A nanobody against a YdhG-like domain-containing protein

The target was a YdhG-like domain-containing protein from Bacteroidota: MNIPETIETFLSRYDAQVSSNAHLLRELVLQNLPQVQEQLDVSAKMIGYCYGQKYSELICMLIPSQKGLKLGFYKGVDLPDPHHLLKGNGKISRYVEIKTVEDIEKAALQTMLAEALKTYHNRNIQS

The starting nanobody, numbered sequentially along its chain, was: QVQLAESGGGLVQPGGSLRLSCSASGGLDVFNILGWYRQAPGKQRELVASILGYDDDDTNYADSVKGRFTISRDNVEKRVYLEMNNLKPEDTAVYYCNAHRFNQDYWGQGTQVTVSS

Backbone model:
């Protein structure tokens, strides 16, 4: 019998505050991305959120560490960012640092998730 | 469409240096982990160094190369590098670039590094 590692077990490896914020962030992502699939990658220390198996299907990724928590956005370079939440130097992706519950509760983050979904739809129409 | 290609291998004297390069089509930050592995004749392929594809701060090195080798990446040029300093005969191997995303691993063809006097 094979019992794959759960998201709960994965997140329990981190400091209590990081784990607590990660669970809240996970709920926000699931609420704002309807029917999205969670893909746990333990070796890469992240949870991917996607609608399919191709690279272009990835919307965002939840990235805990012992120092904090990030919400990464595939194609984050294409997202509107009027509140300057996005950080990173990648050619394609960007991330938002999550340090407090208030960072999760910001309307700007919900708006960014909606824009990421819109951007995903646009690239799948145009491809 | 993911293609990985290594370059920069060769013959070098002990104490010398080499810089390996791996090119990747598309963006490097689509991969969760990027790495270099090596395989000496008659031995199993072993991890040399790895770096998270989306975060430059999380690197990992084999104990035998710590302090001598440095992995880095350049997302604009779509390249992963392995800078190898103070090379030793035991570093002789074929070096492979690896890219990992969930259940998929991609490998280059390998580049030979030979450290011999």
């Amino acid at each position: 019998m094979n019992i794959p590692e759960t998201i709960e077990t994965f997140l329990s490896r981190y400091d209590a505050q990081v784990s607590s914020n990660a669970h809240l962030l996970r709920e926000l992502v699931l609420q704002n991305l309807p029917q999205v699939q969670e893909q746990l990658d333990v070796s890469a220390k992240m949870i991917g959120y996607c609608y399919g198996q191709k690279y272009s299907e990835l919307i965002c990724m939840l990235i805990p560490s012992q120092k904090g928590l990030k919400l990464g956005f595939y194609k984050g370079v294409d997202l509107p960012d009027p509140h300057h939440l996005l950080k990173g130097n990648g050619k394609i992706s960007r991330y938002v640092e999550i340090k407090t519950v208030e960072d999760i509760e910001k309307a700007a983050l919900q708006t960014m998730l909606a824009e990421a979904l819109k951007t995903y739809h646009n690239r799948n129409i145009q491809s | 469409q993911v293609q990985l290609a290594e370059s920069g291998g060769g013959l070098v004297q002990p104490g010398g240096s080499l810089r390996l390069s791996c090119s990747a089509s598309g963006g490097l930050d689509v991969f969760n982990i990027l790495g270099w592995y090596r395989q000496a004749p008659g031995k199993q392929r072993e991890l040399v160094a790895s770096i998270l594809g989306y975060d430059d701060d999380d690197t990992n090195y084999a104990d035998s190369v710590k302090g001598r080798f440095t992995i880095s990446r350049d997302n604009v040029e779509k390249r992963v590098y392995l800078e190898m300093n103070n090379l030793k005969p035991e570093d002789t191997a074929v070096y492979y670039c690896n890219a990992h995303r969930f259940n998929q691993d991609y490998w280059g063809q390998g580049t030979q590094v030979t450290v011999s006097s």

All structures and effects on binding were computed with a model, and none was measured.

The first candidate swapped I to V at position 33 in CDR1 and Y to F at position 54 in CDR2, and it was a poorer predicted binder than the start. Binder I33 had rested against target S43 and A44, while binder Y54 had hydrogen-bonded to the backbone of target A44 and touched M46 and I63. Removing a carbon and a hydroxyl may have loosened the hold around A44, but the new complex was too uncertain to show it. The starting design remained the baseline.

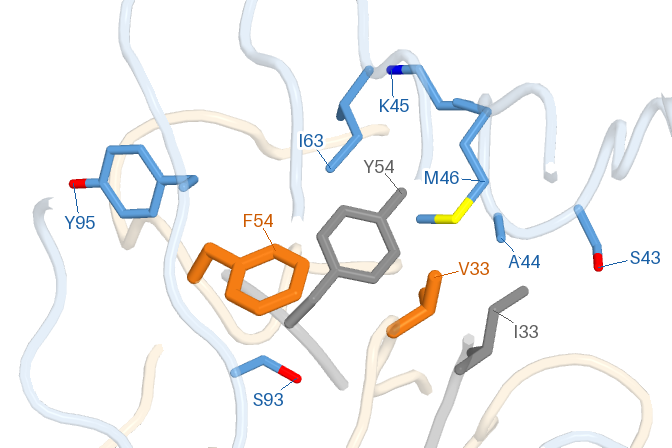
I to V at position 33 and Y to F at position 54 near target S43, A44 and M46, with old side chains gray, new ones orange and target residues blue. Dashes in these pictures mark polar contacts in a single prediction; a bond that most other predictions lack is treated as absent in the text.

With I to L at position 33 and, again, Y to F at position 54, the modelled interface deteriorated. No reliable pose emerged. Leucine keeps the size of isoleucine but branches differently, which could alter the fit against target S43 and A44. The missing tyrosine hydroxyl was common to both candidates, making it a suspect without proving it responsible.

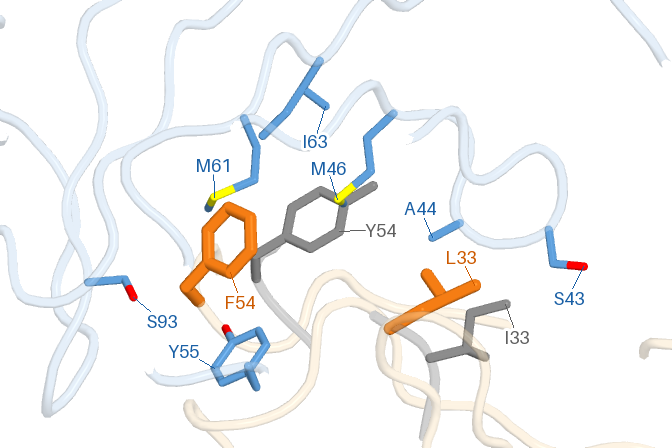
I to L at position 33 and Y to F at position 54, beside target S43, A44 and I63.

Swapping I to M at position 33 and H to Q at position 100 in CDR3 also gave a poorer predicted binder. Binder H100 had hydrogen-bonded to target D41. Glutamine can donate such a bond too, but both new side chains are more flexible and may have been costlier to hold in place. The candidate could not be placed well enough to tell.

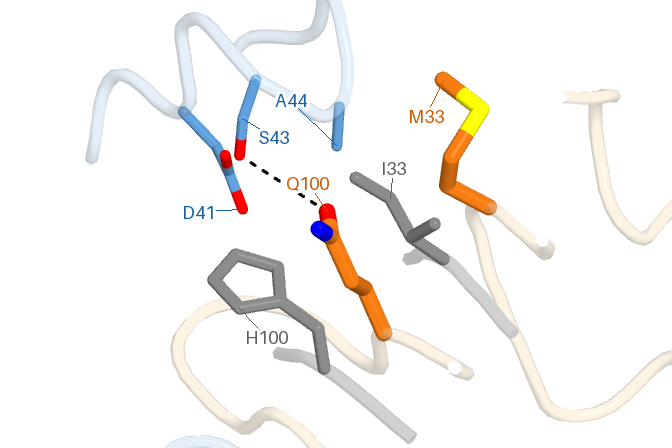
I to M at position 33 and H to Q at position 100, with target D41, S43 and A44.

The next candidate combined L to I at position 28, N to E at position 32 and L to Y at position 52, and predicted binding was about unchanged. Position 28 made no steady contact either way. Binder N32 had hydrogen-bonded to target D41, whereas E32 put a like charge beside it. Binder L52 had only touched target A44, but Y52 lay against A44 and K45 and bonded to their backbones. The pose shifted, and binder Y54 and F102 lost hydrogen bonds. Gains and losses may have cancelled, and the swaps were not kept.

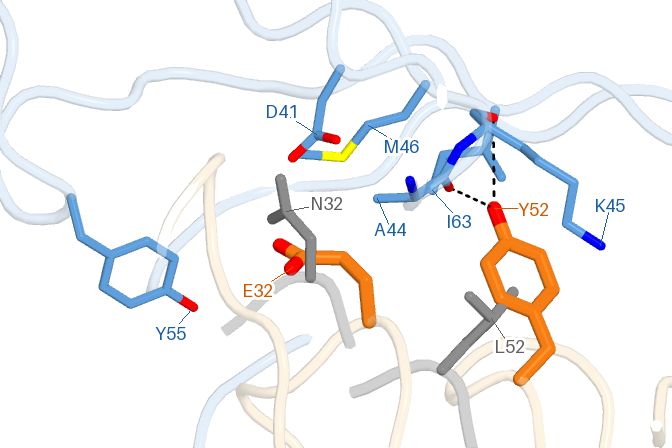
N to E at position 32 and L to Y at position 52, near target D41, A44 and K45.

On swapping V to N at position 30, F to I at position 31 and G to E at position 53, the modelled interface improved. Binder V30 had simply leaned on target Y55 and Y74. The amide of N30 hydrogen-bonded to target Y55 and the backbone of Y74, while the residue nestled against Y55 and M61. Binder I31 and E53 made no steady contact, so N30 was the likeliest contributor, though it was not tested alone. In the shifted pose, binder D29 gained contacts with target Y55 and K91, and binder N32 left target D41 to bond with the A44 backbone, which binder Y54 released. This candidate became the baseline, with all three swaps.

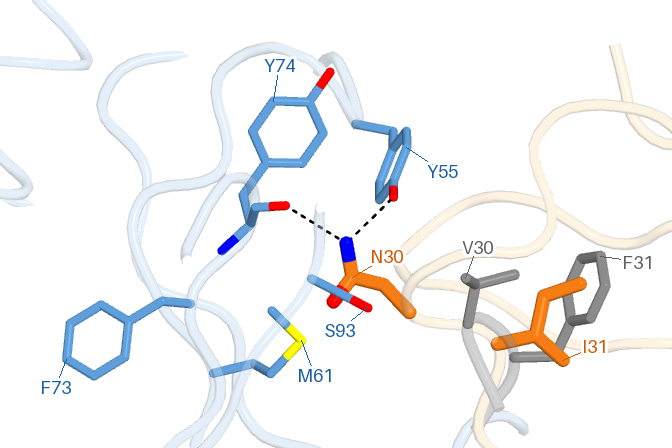
V to N at position 30 and F to I at position 31 near target Y55, M61 and Y74, with the old binder laid onto the new pose.

Pairing D to E at position 57 with R to Y at position 101 produced a far poorer predicted binder. In the baseline, D57 of CDR2 formed a salt bridge with target K67, and R101 of CDR3 lay against target Y55. Glutamate keeps the charge but moves it outward, while tyrosine replaces a flexible cation with a rigid ring. Either might have spoiled the fit, and there was no trustworthy pose to consult.

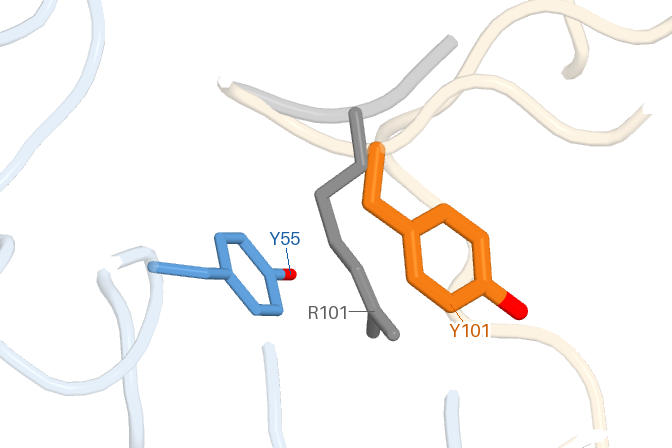
R to Y at position 101, beside target Y55.

The swaps D to E at position 29 and N to R at position 32 made the modelled interface deteriorate. Binder D29 had fitted against the target loop from G90 to S93, hydrogen-bonding to its backbone and to the S93 side chain. Binder N32 had bonded to the backbone of target A44 and K45. Such bonds leave little freedom in distance, so the longer side chains may have overreached, although their positions remained uncertain.

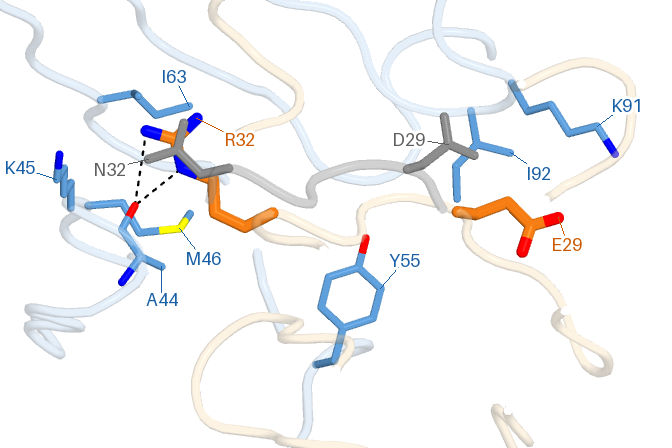
D to E at position 29 and N to R at position 32, with target A44, K45, K91 and I92.

A candidate with D to W at position 29, N to Y at position 32 and N to H at position 103 was a much poorer predicted binder. Bulky rings replaced the same two compact CDR1 residues, and the third swap altered a residue that had bonded to target Q39, D41 and Q53. Crowding and lost hydrogen bonds were plausible causes, but no dependable arrangement was found.

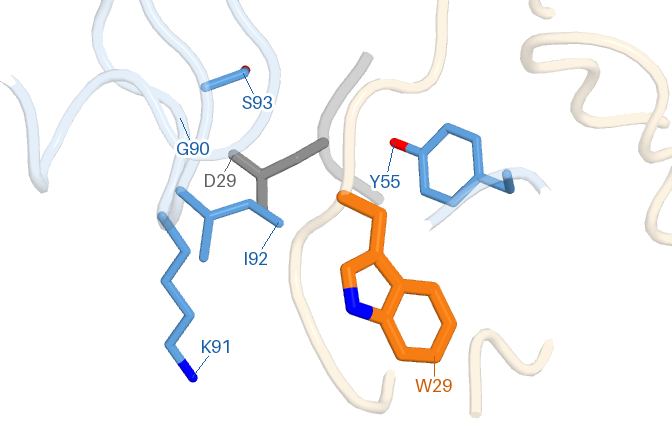
D to W at position 29, near target Y55 and G90 to S93.

With D to W at position 57 and R to F at position 101, the modelled interface deteriorated sharply. Tryptophan cannot reproduce the salt bridge to target K67, and phenylalanine lacks the charge that can draw arginine to a ring such as target Y55. The pose was again unresolved. Since these two positions had changed together both times, their contributions could not be separated.

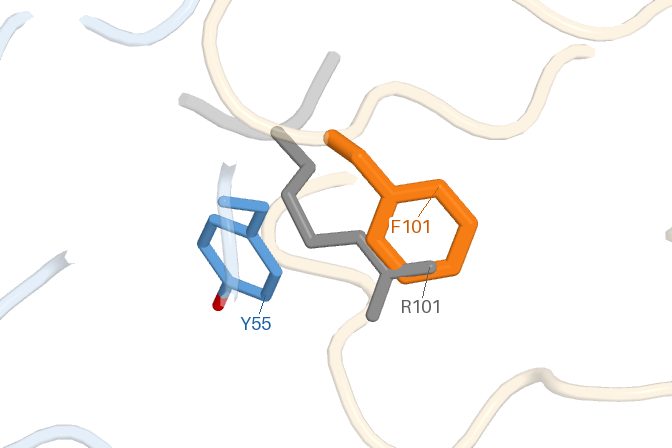
R to F at position 101, next to target Y55.

Swapping D to S at position 56 and N to L at position 103 gave a far better predicted binder. Position 56 had no steady contact before or after. Binder L103 kept the backbone hydrogen bond to target D41 but gave up the bonds that asparagine had made to Q39 and Q53. Elsewhere, binder N30 settled against target Y74, the backbone of binder Y54 bonded to target K70, and binder D55 bonded to target S65. The contacts at the swapped positions did not explain so large a gain. Perhaps removing a charge from a run of aspartates let CDR2 sit more comfortably. Both swaps entered the baseline.

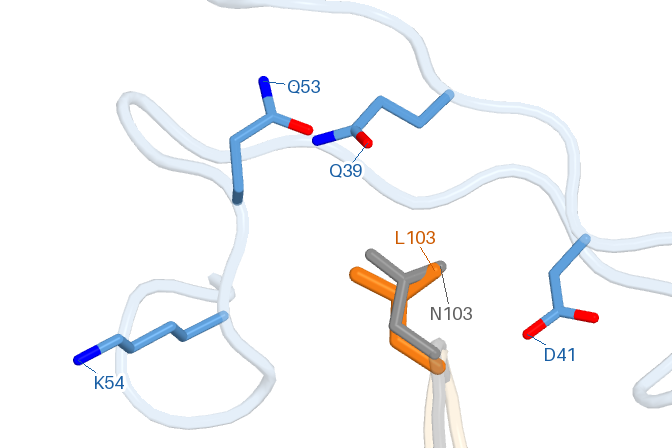
N to L at position 103, among target Q39, D41, Q53 and K54.

When N to V at position 30 was combined with Y to F at position 54, the modelled interface deteriorated greatly. Binder V30 still touched target Y55 and M61 but made neither of the hydrogen bonds to Y55 and Y74. Likewise, binder F54 stayed against target I63, K70 and Y95, but its backbone bond to K70 disappeared. Binder N32 and D55 also lost bonds. Nonpolar contact alone seemed insufficient here.

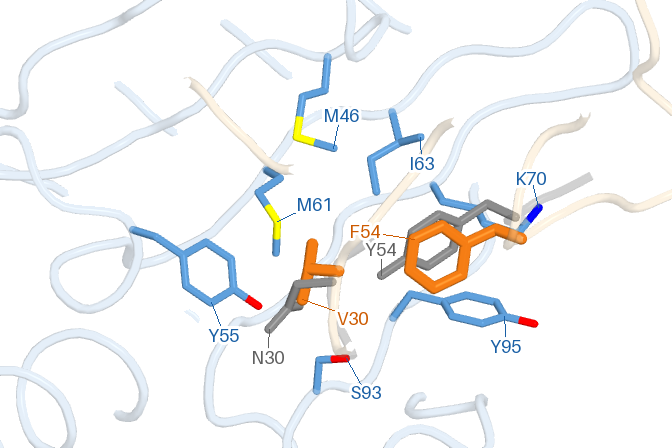
N to V at position 30 and Y to F at position 54, with target Y55, M61, I63 and K70.

The candidate carrying D to G at position 58 and Q to L at position 104 was a far poorer predicted binder. Binder D58 had hydrogen-bonded to the backbone of target Q66, and binder Q104 had rested on target Y55. Glycine removes the side chain and frees the backbone, which may have unsettled CDR2. Without a credible pose, however, the leucine could not be excluded as the cause.

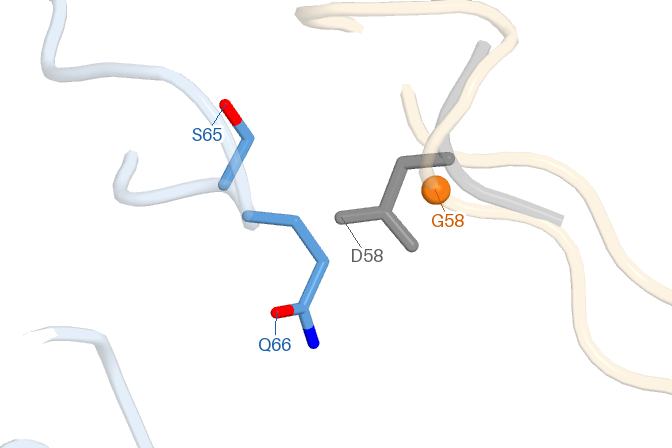
D to G at position 58 near target S65 and Q66, with the candidate laid onto the baseline pose.

After swaps of I to L at position 33 and D to F at position 55, the modelled interface improved. Binder D55 had reached only target S65. F55 gave up that hydrogen bond but spread its ring across target I63, S65, G68, L69 and K70, a patch where aliphatic atoms and an exposed glycine can accommodate a flat side chain. Binder L33 kept contact with target K45 and lost A44. The broader packing of F55 seemed the likelier source of the gain, and both swaps were carried into the baseline.

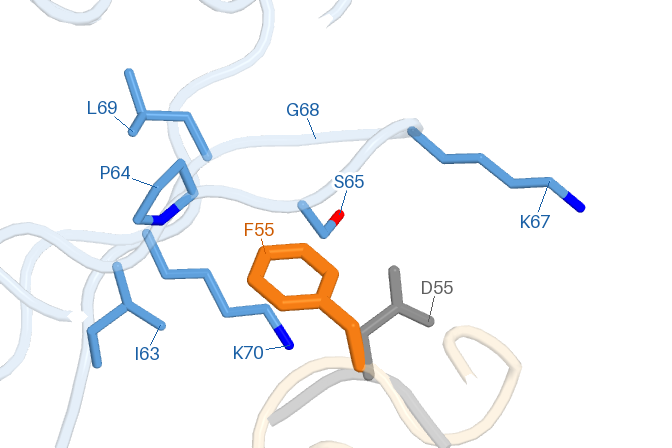
D to F at position 55, beside target I63, S65, G68, L69 and K70.

Three adjacent CDR3 swaps, R to K at position 101, F to P at position 102 and L to Q at position 103, yielded a poorer predicted binder. Binder F102 had occupied a broad site formed by target Q39, D41, M46, G48, C50, Y55 and L58, whereas proline only grazed Q39 and D41. Binder K101 lost the arginine's hold on target Y55, and binder Q103 made no steady contact. The pose shifted and binder D29 lost part of its grip, suggesting that CDR3 helped to position CDR1.

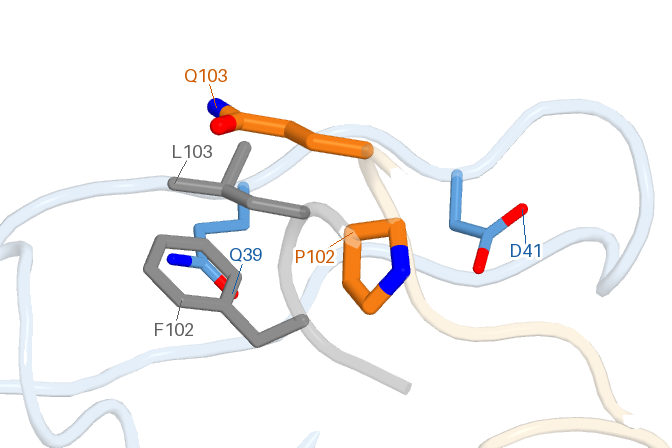
F to P at position 102 and L to Q at position 103 near target Q39 and D41, with the old binder laid onto the new pose.

With N to H at position 30 and F to Y at position 102, the modelled interface deteriorated. Binder H30 preserved the hydrogen bonds to target Y55 and Y74 and additionally touched I92 and S93. Binder Y102 kept much of the phenylalanine's site but lost target Q39 and C50. A hydroxyl may fit badly in that partly hydrophobic site, although the extra bulk of histidine could also have mattered.

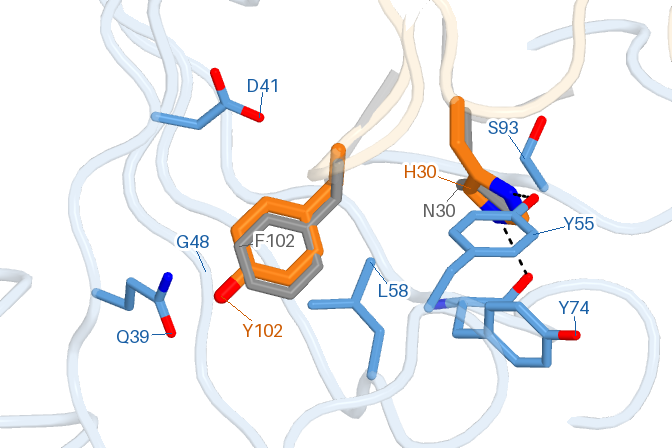
N to H at position 30 and F to Y at position 102, with target Q39, D41, Y55 and Y74.

Swapping N to I at position 30 and F to Q at position 55 made a much poorer predicted binder. Binder I30 kept the packing against target Y55, M61 and Y74, but without the hydrogen bonds. Binder Q55 bonded to the backbone of target P64 and touched S65, leaving most of the phenylalanine's patch uncovered. Each site had apparently received the chemistry better suited to the other.

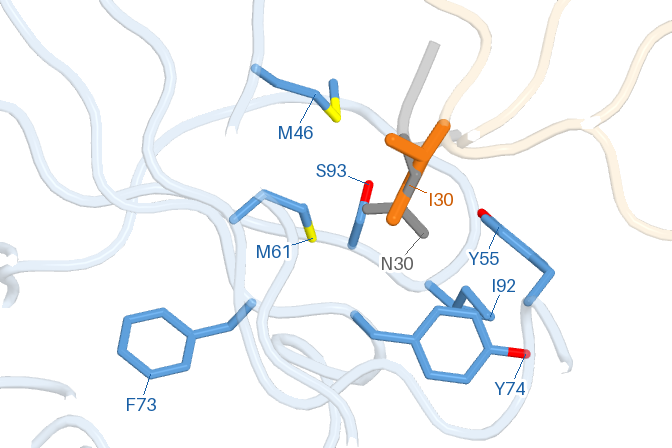
N to I at position 30, among target Y55, M61, Y74 and S93.

Another candidate swapped N to D at position 30, N to T at position 32 and L to D at position 33, and its modelled interface deteriorated severely. Binder D30 bonded to target Y55 and S93 but not to the Y74 backbone, perhaps because it lacks the amide donor. Binder T32 lost the backbone bonds to target A44 and K45, and binder D33 only brushed target S43 and A44. Binder D29 also lost bonds to the backbone of target I92 and S93, possibly displaced by its newly acidic neighbour.

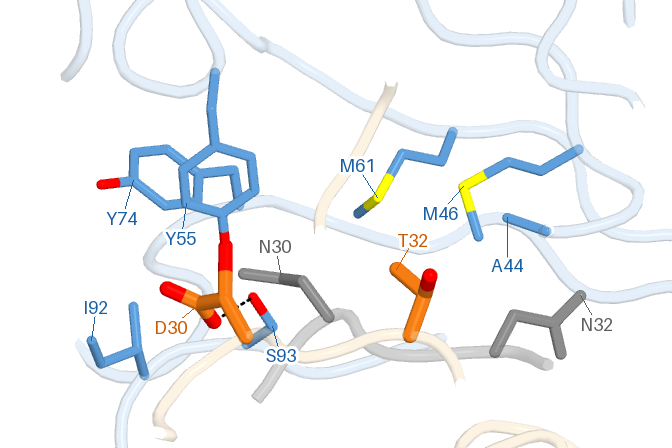
N to D at position 30 and N to T at position 32, near target A44, Y55, Y74 and S93.

Combining H to Y at position 100, F to H at position 102 and L to E at position 103 gave a far poorer predicted binder. Binder H100 had lain against target S43 and A44, where tyrosine would need more room. Histidine offered less hydrophobic surface than binder F102, and glutamate added a negative charge at a position whose backbone had bonded to target D41. These remained conjectures, as the complex could not be modelled with confidence.

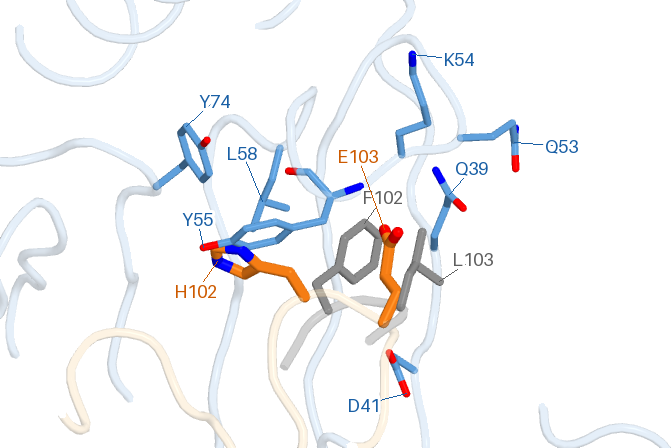
F to H at position 102 and L to E at position 103 near target D41, K54 and Y55, with the candidate laid onto the baseline pose.

The best design overall was the baseline that arose from the swaps I to L at position 33 and D to F at position 55. It also carried the earlier N30, I31, E53, S56 and L103. It had a confidently modelled interface and was a far better predicted binder than the start: QVQLAESGGGLVQPGGSLRLSCSASGGLDNINLLGWYRQAPGKQRELVASILEYFSDDTNYADSVKGRFTISRDNVEKRVYLEMNNLKPEDTAVYYCNAHRFLQDYWGQGTQVTVSS

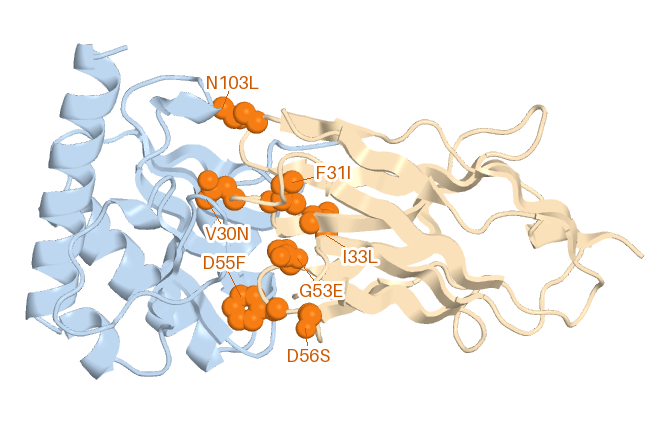
The whole final complex, with the target pale blue, the binder pale orange and side chains that differ from the start as orange spheres.

For this target, the predictions favored compact polar side chains in CDR1: D29 against the target loop from G90 to S93, N30 bonding to target Y55 and Y74, and N32 on the backbone of target A44 and K45. In CDR2 they favored aromatic Y54 and F55 over target I63 and K70, with acidic D57 and D58 facing target K67 and Q66. In CDR3 they favored R101 on target Y55, a plain phenyl ring at 102 in the site around target M46, C50 and L58, and leucine at 103 with its backbone bonded to target D41. Because swaps always came in groups, these individual preferences were inferences. The predictions argued against enlarging binder D29, replacing the amide of N30, removing the hydroxyl of Y54, stripping the charges from positions 57, 58 and 101, or making F55 and F102 smaller or more polar.